Designing a minibinder against the bacterial protein A2Y79_14900

The target was the bacterial UPF0311 protein A2Y79_14900.

Target sequence: MFKYNLEHIFSYTVTVNPPERIGPVAEGIKANFYVTGGKVEGPKVNGKILPVGGDWLTIRTDGVAILDVRATIETNDSALIYTAYSGVMDLGNEGYQNVIQQKVPLVIPIQTAPRYYTAHPEYQWINRLQCVGVGKSDMSRLEISFDIYAIRSGGD

Starting binder sequence: VRRFDDSDGGGSEDEEELEELRQEVLKATFNFQLFSPDEEKWERLKERGREVLPPEQFERWFGHR

Folding the sequences together gives this model.
Amino acid sequence: MFKYNLEHIFSYTVTVNPPERIGPVAEGIKANFYVTGGKVEGPKVNGKILPVGGDWLTIRTDGVAILDVRATIETNDSALIYTAYSGVMDLGNEGYQNVIQQKVPLVIPIQTAPRYYTAHPEYQWINRLQCVGVGKSDMSRLEISFDIYAIRSGGD
Amino acid sequence: VRRFDDSDGGGSEDEEELEELRQEVLKATFNFQLFSPDEEKWERLKERGREVLPPEQFERWFGHR
Repeated sequence: MFKYNLEHIFSYTVTVNPPERIGPVAEGIKANFYVTGGKVEGPKVNGKILPVGGDWLTIRTDGVAILDVRATIETNDSALIYTAYSGVMDLGNEGYQNVIQQKVPLVIPIQTAPRYYTAHPEYQWINRLQCVGVGKSDMSRLEISFDIYAIRSGGD
Repeated sequence: VRRFDDSDGGGSEDEEELEELRQEVLKATFNFQLFSPDEEKWERLKERGREVLPPEQFERWFGHR
């Protein structure tokens, strides 16, 4: 079994608009969540989330919602860091029917696999990482929050 | 369920009831935004949201589109 570590690099809370309903299509129910802002704090990255981008979410018939996210971080020292990622939100075996029956809870756990991209010399180390995010959505606040960890190979 | 329009909110019991009503409205609104075929239900929900939600929160949920 390969050894690894998870190194916390930052956390964030993003704010979004209420979802834009596209509705049911062949892949599932489509809904879009557009970013209005956010805050980034952590040992390696501090700044804000720019009011651009979003999550083009698909709720599958098996009850798994698939995230498709694009966003931009602006650090306190004015670096721009782009991110693009997928993730999963497990709504349970009845998740699709709960959407149709309007029974989705306001707070749902989320796991993601983000990558980050920047040309800024002080942050180019982030381009080399495969990350995971552990977090949740809280739609009573129109907020989505994550702890972001870099996966490091090896360990003692 | 009691509507809470009165500026005299009273004690913590009234605040707790109002917050429960707000959470019910927010959950219904979120679910409607995810999936709903019923425009009459939307209008009733918006009316209820206007009555129970703080103005800023109402605008965030219902002021778009």

Every judgement of binding here came from computer evaluation of predicted structures, with nothing measured.

The first design changed the binder's Gln33 to Ser. In the first helix, the glutamine had rested against the target's Pro19. The substitution was predicted to improve binding, and it was kept. Serine still touched Pro19, while the binder's Phe30 lost that proline and its Phe35 lost the target's Ile29. The contacts did not explain the gain.

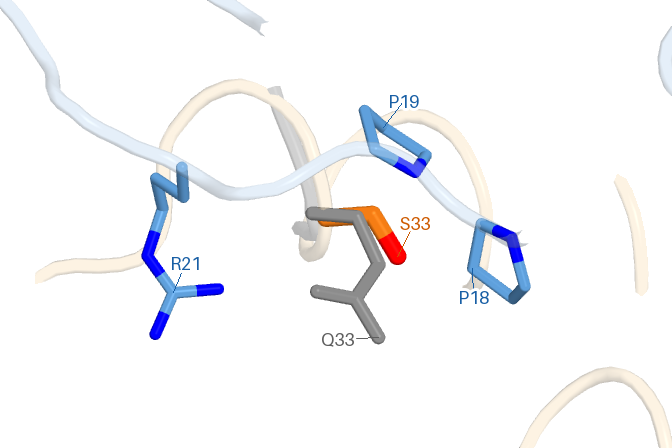
Gln33 to Ser near the target's Pro18, Pro19 and Arg21, with the old side chain in gray, the new one in orange and target residues in blue. These views use one predicted model apiece and draw its polar contacts as dashes; the text goes by what most predictions agree on, which may be fewer bonds.

Next came Asn31 to Asp. This first-helix asparagine had lain against the target's Gln102, Lys103 and Val104, hydrogen bonding to the backbone of the latter two. Predicted affinity decreased sharply, and no reliable bound arrangement emerged. Aspartate has nearly the same shape but carries a charge and lacks the amide hydrogens, so it probably could not satisfy that backbone.

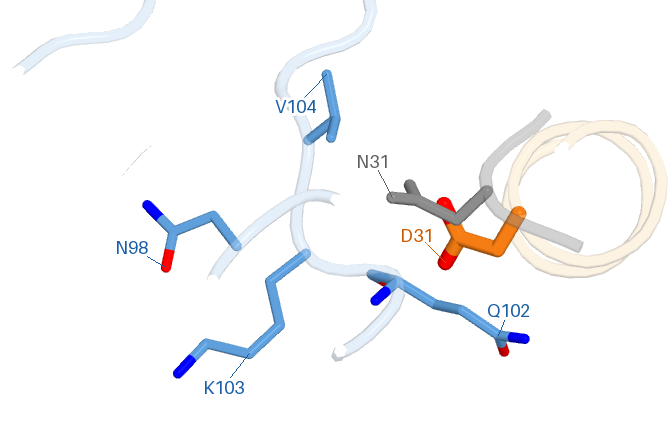
Asn31 to Asp, with the target's Asn98, Gln102, Lys103 and Val104.

Another design took Phe30 to Leu. From the first helix, the ring had reached the target's Phe33, Val104, Leu106 and Met139. The modelled interface deteriorated. Leucine retained Leu106 and Met139 and picked up Pro19, but missed Phe33 and Val104, suggesting that it was too small to fill this hydrophobic patch.

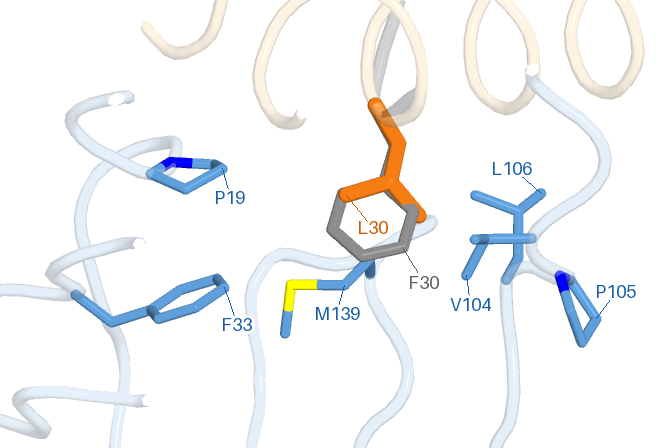
Phe30 to Leu among the target's Pro19, Phe33, Val104, Pro105, Leu106 and Met139.

Then came Asn31 to Glu, again replacing the amide that hydrogen bonded to the backbone of the target's Lys103 and Val104. This was predicted to weaken binding greatly, and the binder could not be placed with any certainty. Like aspartate, glutamate has no side-chain hydrogen bond donor, and its extra length evidently offered no remedy.

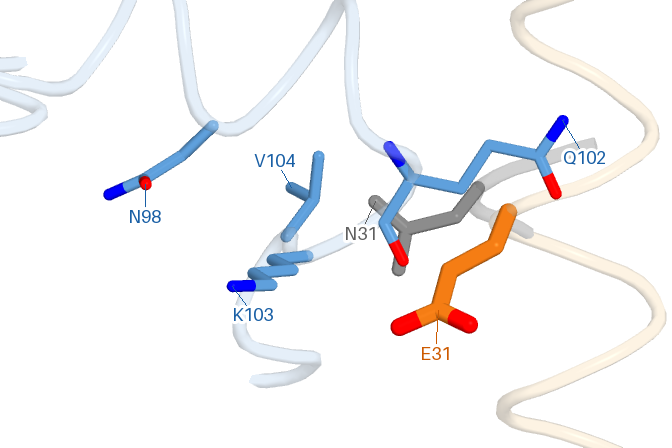
Asn31 to Glu, with the target's Asn98, Gln102, Lys103 and Val104.

The next substitution was Leu34 to Ser, at a first-helix position that had touched the target's Val104. Predicted affinity was lower than for the best design so far. Serine made no consistent contact and the binder shifted. Its Phe32 met the target's Arg21 and Ile29, its Phe30 exchanged Phe33 and Val104 for Pro19, and its Asn31 lost the hydrogen bond to Lys103. The leucine's hydrophobic bulk had probably helped to seat the helix.

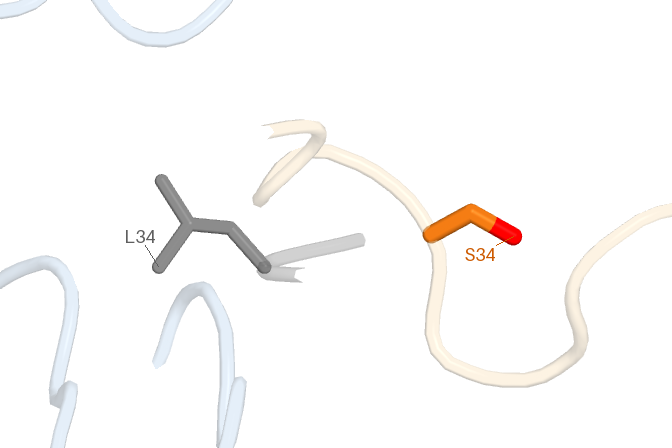
Leu34 to Ser, with the old binder superimposed on the new pose.

Further back along that helix, the design changed Leu26 to Thr. The leucine had leaned on the target's Leu106 and Ser140. Predicted affinity was essentially unchanged, and leucine stayed. Threonine touched only Ser140, and the binder's Gln57 lost its hydrogen bond to that residue's backbone. Neither lost contact seemed essential.

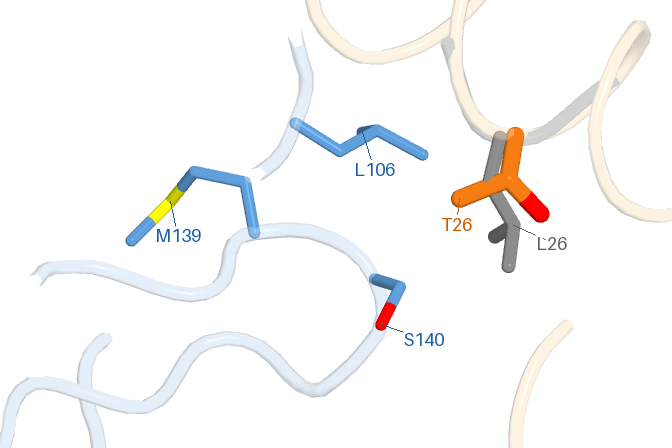
Leu26 to Thr, with the target's Leu106, Met139 and Ser140.

In the third helix, Gln57 to Ser was combined with Arg60 to Tyr. The glutamine had hydrogen bonded to the backbone of the target's Ser140, and the arginine to that of Arg141 and Leu142, while also lying against Leu142. The pair was predicted to impair binding. Serine only grazed Leu142, while tyrosine bonded to the backbone of Val16 and touched Asn17, Pro18 and Leu142. The binder's Trp61 gained Met139, but its Phe30 lost the target's Phe33. The new contacts apparently did not make up for the old, though neither substitution could be singled out.

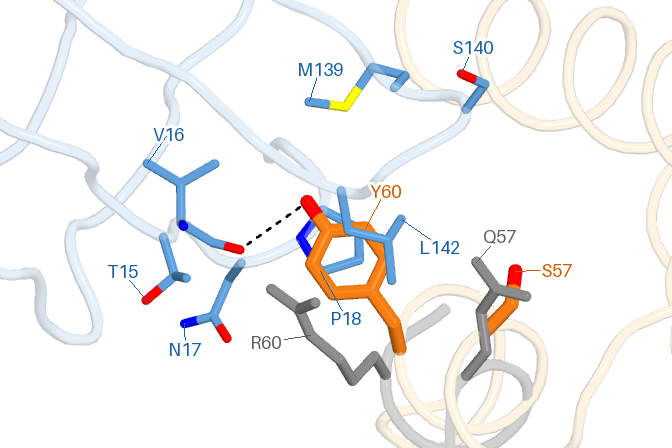
Gln57 to Ser and Arg60 to Tyr, with target residues including Val16, Pro18, Ser140 and Leu142.

In the loop after the first helix came Pro37 to Asp. The proline had made no consistent contact with the target. The modelled interface improved, and the aspartate was carried forward. It formed a salt bridge with the target's Arg21, and this pairing of opposite charges was the likely benefit. The binder's Phe30 and Leu34 also regained Pro19, while its Phe35 recovered Ile29 but gave up a backbone hydrogen bond to Gln102.

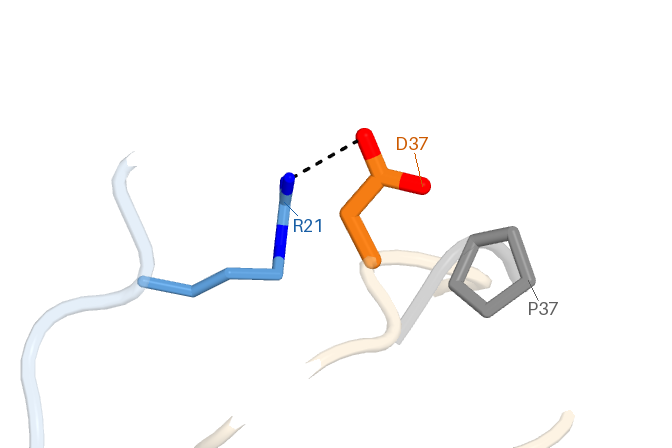
Pro37 to Asp beside the target's Arg21, with the old binder superimposed on the new pose.

Arg60 to Gln then replaced the side chain that had bonded to the backbone of the target's Arg141 and Leu142 and rested on Leu142. The modelled interface held about level, so arginine remained. Glutamine kept the packing without the hydrogen bonds, which suggested that those bonds contributed little.

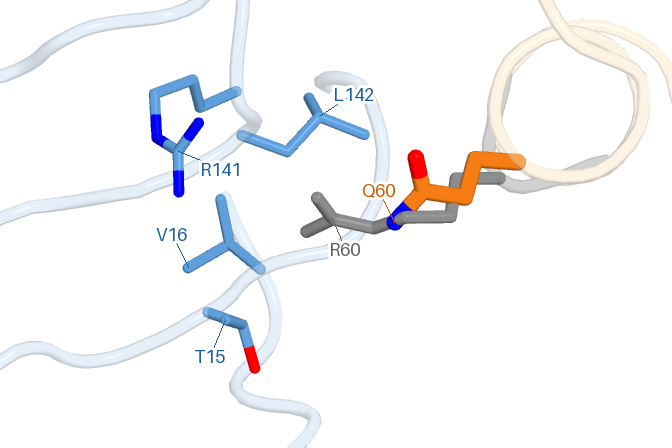
Arg60 to Gln, with the target's Thr15, Val16, Arg141 and Leu142.

The following design paired Leu26 to Val with Leu34 to Lys. Leu26 had touched the target's Leu106 and Ser140, and Leu34 now lay among its Pro19, Ile59, Val99 and Val104. Predicted affinity decreased. Valine kept only Leu106, lysine found no stable partner, and the binder's Phe35 lost Ile29 and Val99. A charge in such hydrophobic surroundings was a plausible cause, in line with the earlier serine, but the valine may have contributed.

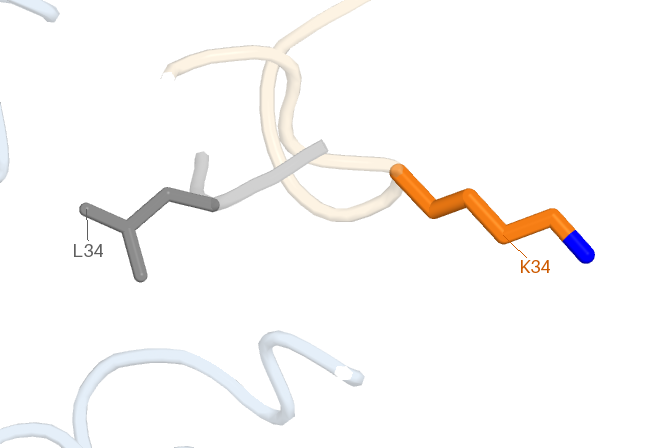
Leu34 to Lys, with the old binder superimposed on the new pose.

At the end of the first helix came Phe35 to Ile. The ring had sat against the target's Pro24, Ile29, Val99 and Ile100. This was predicted to strengthen binding, and it became the best design so far. Isoleucine kept Pro24, Ile29 and Ile100, and touched Gln102 in place of Val99. A compact, branched side chain may have fitted this largely aliphatic pocket more comfortably than a ring.

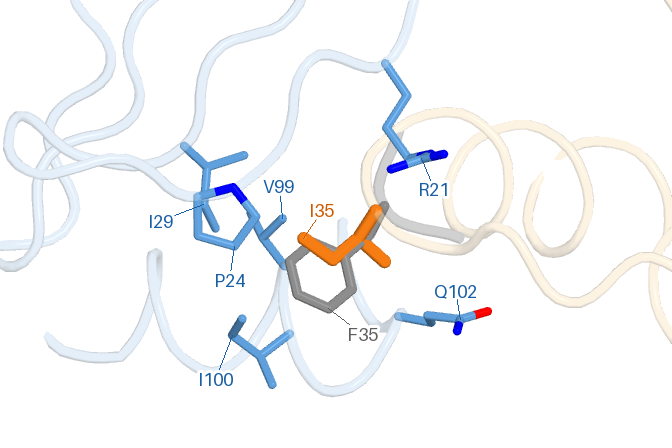
Phe35 to Ile, with the target's Arg21, Pro24, Ile29, Val99, Ile100 and Gln102.

Asn31 to Tyr was then tried with Ser33 to Tyr. The asparagine had bonded to the backbone of the target's Lys103 and Val104, and the serine had touched Pro19. Predicted affinity was far lower. Tyr31 lay against Val99 and Gln102 and bonded to Val104, but no longer to Lys103, while Tyr33 covered Pro18 and Pro19. The binder's Phe30 lost Val104, and its Leu34 lost Pro19 and Val99. Earlier results made the loss of asparagine the likelier cause, although this design could not separate the two.

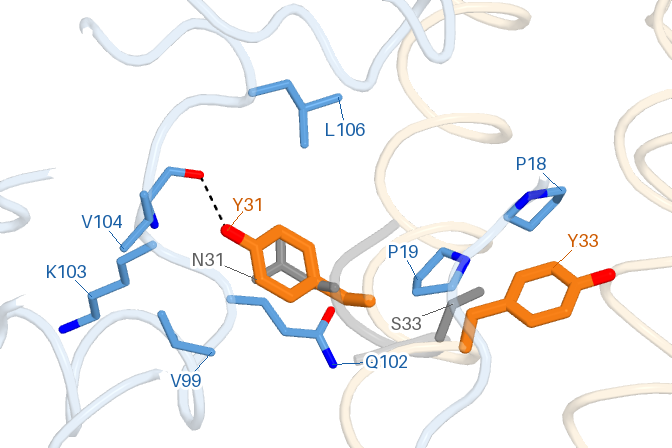
Asn31 to Tyr and Ser33 to Tyr, with target residues including Pro18, Pro19, Gln102, Lys103 and Val104.

Phe30 to Tyr added a hydroxyl to the ring that touched the target's Pro19, Phe33, Val104, Leu106 and Met139. There was no appreciable change in predicted affinity, and phenylalanine was retained. Tyrosine kept all those neighbours except Val104. Set beside the leucine result, this suggested that an aromatic ring reaching the target's Phe33 was what mattered.

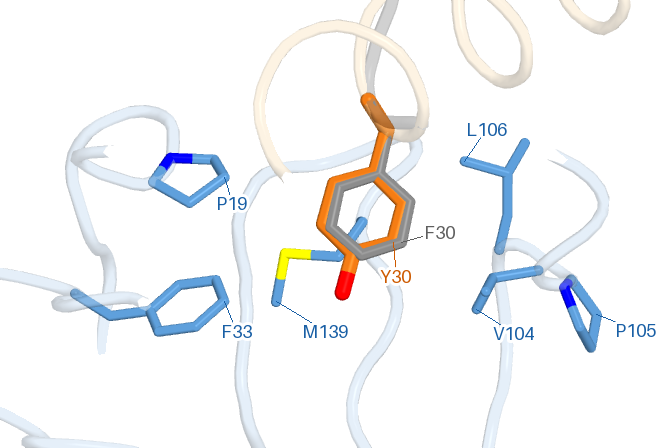
Phe30 to Tyr among the target's Pro19, Phe33, Val104, Pro105, Leu106 and Met139.

Back in the loop, Ser36 to Gln was combined with Asp37 to Glu. The serine's backbone had hydrogen bonded to the target's Arg21, and the aspartate had formed the salt bridge with it. The modelled interface deteriorated severely. Gln36 kept the backbone bond, but Glu37 touched Arg21 without a salt bridge, and the binder's Phe30 and Leu34 lost Pro19. The longer side chains may have upset the loop's fit, with each one's share unknown.

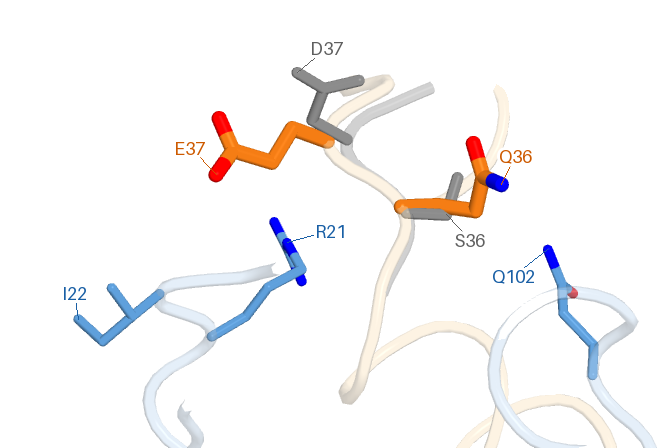
Ser36 to Gln and Asp37 to Glu, with the target's Arg21, Ile22 and Gln102.

Another design brought together Gln23 to Met and Phe32 to Tyr, both in the first helix. The glutamine had only brushed the target's Leu106 and Ser140, and the phenylalanine had scarcely reached Gln102. Predicted affinity increased, and both were kept. Methionine settled against Ser140, while tyrosine remained on the fringe of Gln102. The binder's Ile35 gained Val99, and its Arg60 lost the bond to Leu142. Extra packing may have helped, but neither substitution was tested alone.

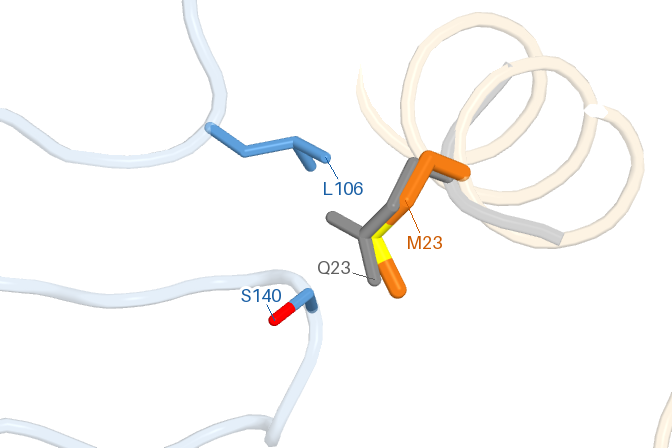
Gln23 to Met, with the target's Leu106 and Ser140.

Leu26 to Ala then trimmed a side chain that by now touched only the target's Ser140. The change was predicted to weaken binding. Alanine touched Leu106 instead, and the binder's Arg60 recovered its bond to Leu142. Since threonine had been tolerated, the position seemed to need some bulk beyond a methyl group.

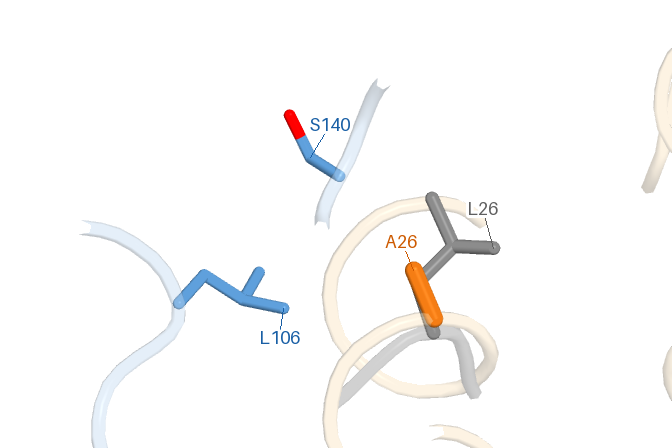
Leu26 to Ala, with the target's Leu106 and Ser140.

With Ser33 to Met, a long side chain replaced the small one lying against the target's Pro19. Predicted affinity stayed about the same, and serine remained. Methionine reached Pro18 as well as Pro19, so the site evidently had room, but covering more of it brought no clear reward.

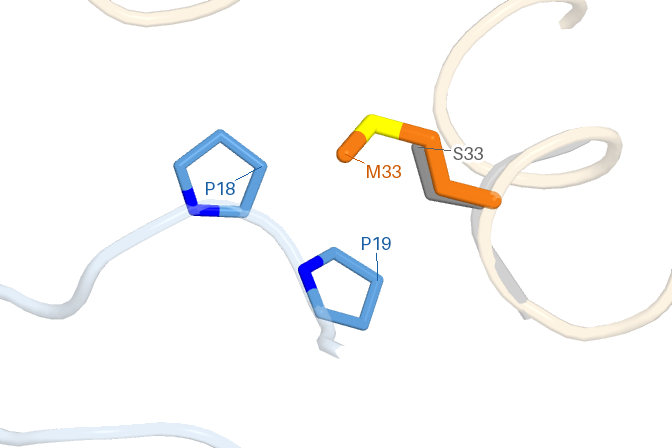
Ser33 to Met, with the target's Pro18 and Pro19.

Leu34 to Asp replaced a side chain resting on the target's Pro19 and Val99. It was predicted to impair binding severely. Aspartate made no lasting contact, the binder's Ser33 lost Pro19, and its Ile35 lost Ile29 and Val99. New backbone hydrogen bonds from its Phe30 and Tyr32 to Arg21 did not compensate. As with serine and lysine, a polar group seemed unable to occupy this hydrophobic site.

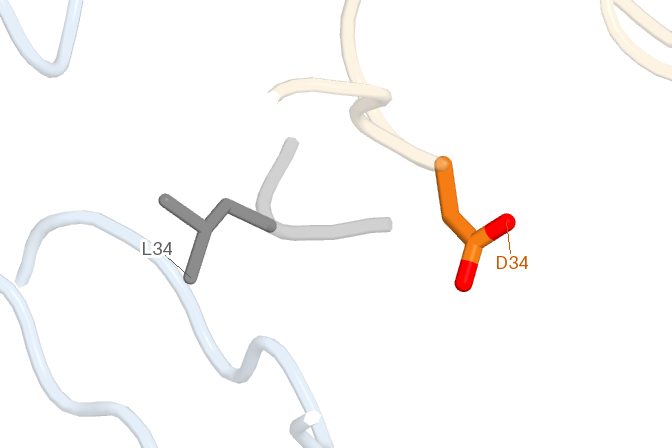
Leu34 to Asp, with the old binder superimposed on the new pose.

The best design overall carried Gln23 to Met, Phe32 to Tyr, Gln33 to Ser, Phe35 to Ile and Pro37 to Asp. Its interface was modelled with confidence, and its predicted affinity was far higher than that of the starting binder.

Final binder sequence: VRRFDDSDGGGSEDEEELEELRMEVLKATFNYSLISDDEEKWERLKERGREVLPPEQFERWFGHR

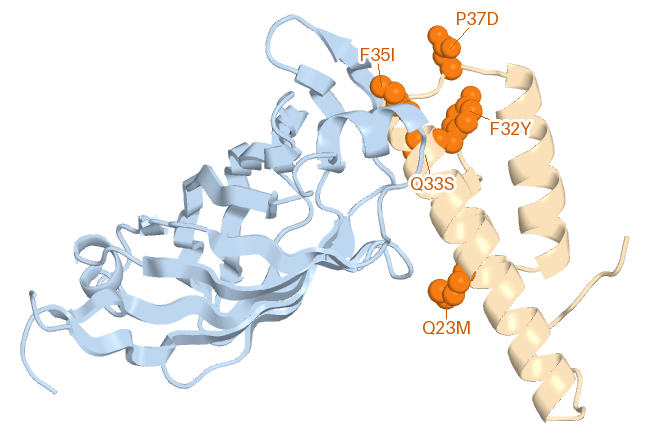
The final complex, with the target in pale blue, the binder in pale orange and the side chains that differ from the start as orange spheres.

Taken together, the predictions favored an interface carried by the end of the binder's first helix and the loop after it. They favored an aromatic ring at binder position 30 against the target's Phe33, Leu106 and Met139, and asparagine at 31 to bond with the backbone of Lys103 and Val104. Position 34 suited leucine near the target's Pro19 and Val99, and 35 suited isoleucine against Pro24, Ile29 and Ile100. In the loop, serine at 36 and aspartate at 37 served the target's Arg21 best. Binder positions 26, 33 and 60 were more forgiving, and Met23 and Tyr32 were supported only as a pair. The predictions argued against acids at 31, polar or charged residues at 34, leucine at 30, alanine at 26, and lengthening 36 and 37 together.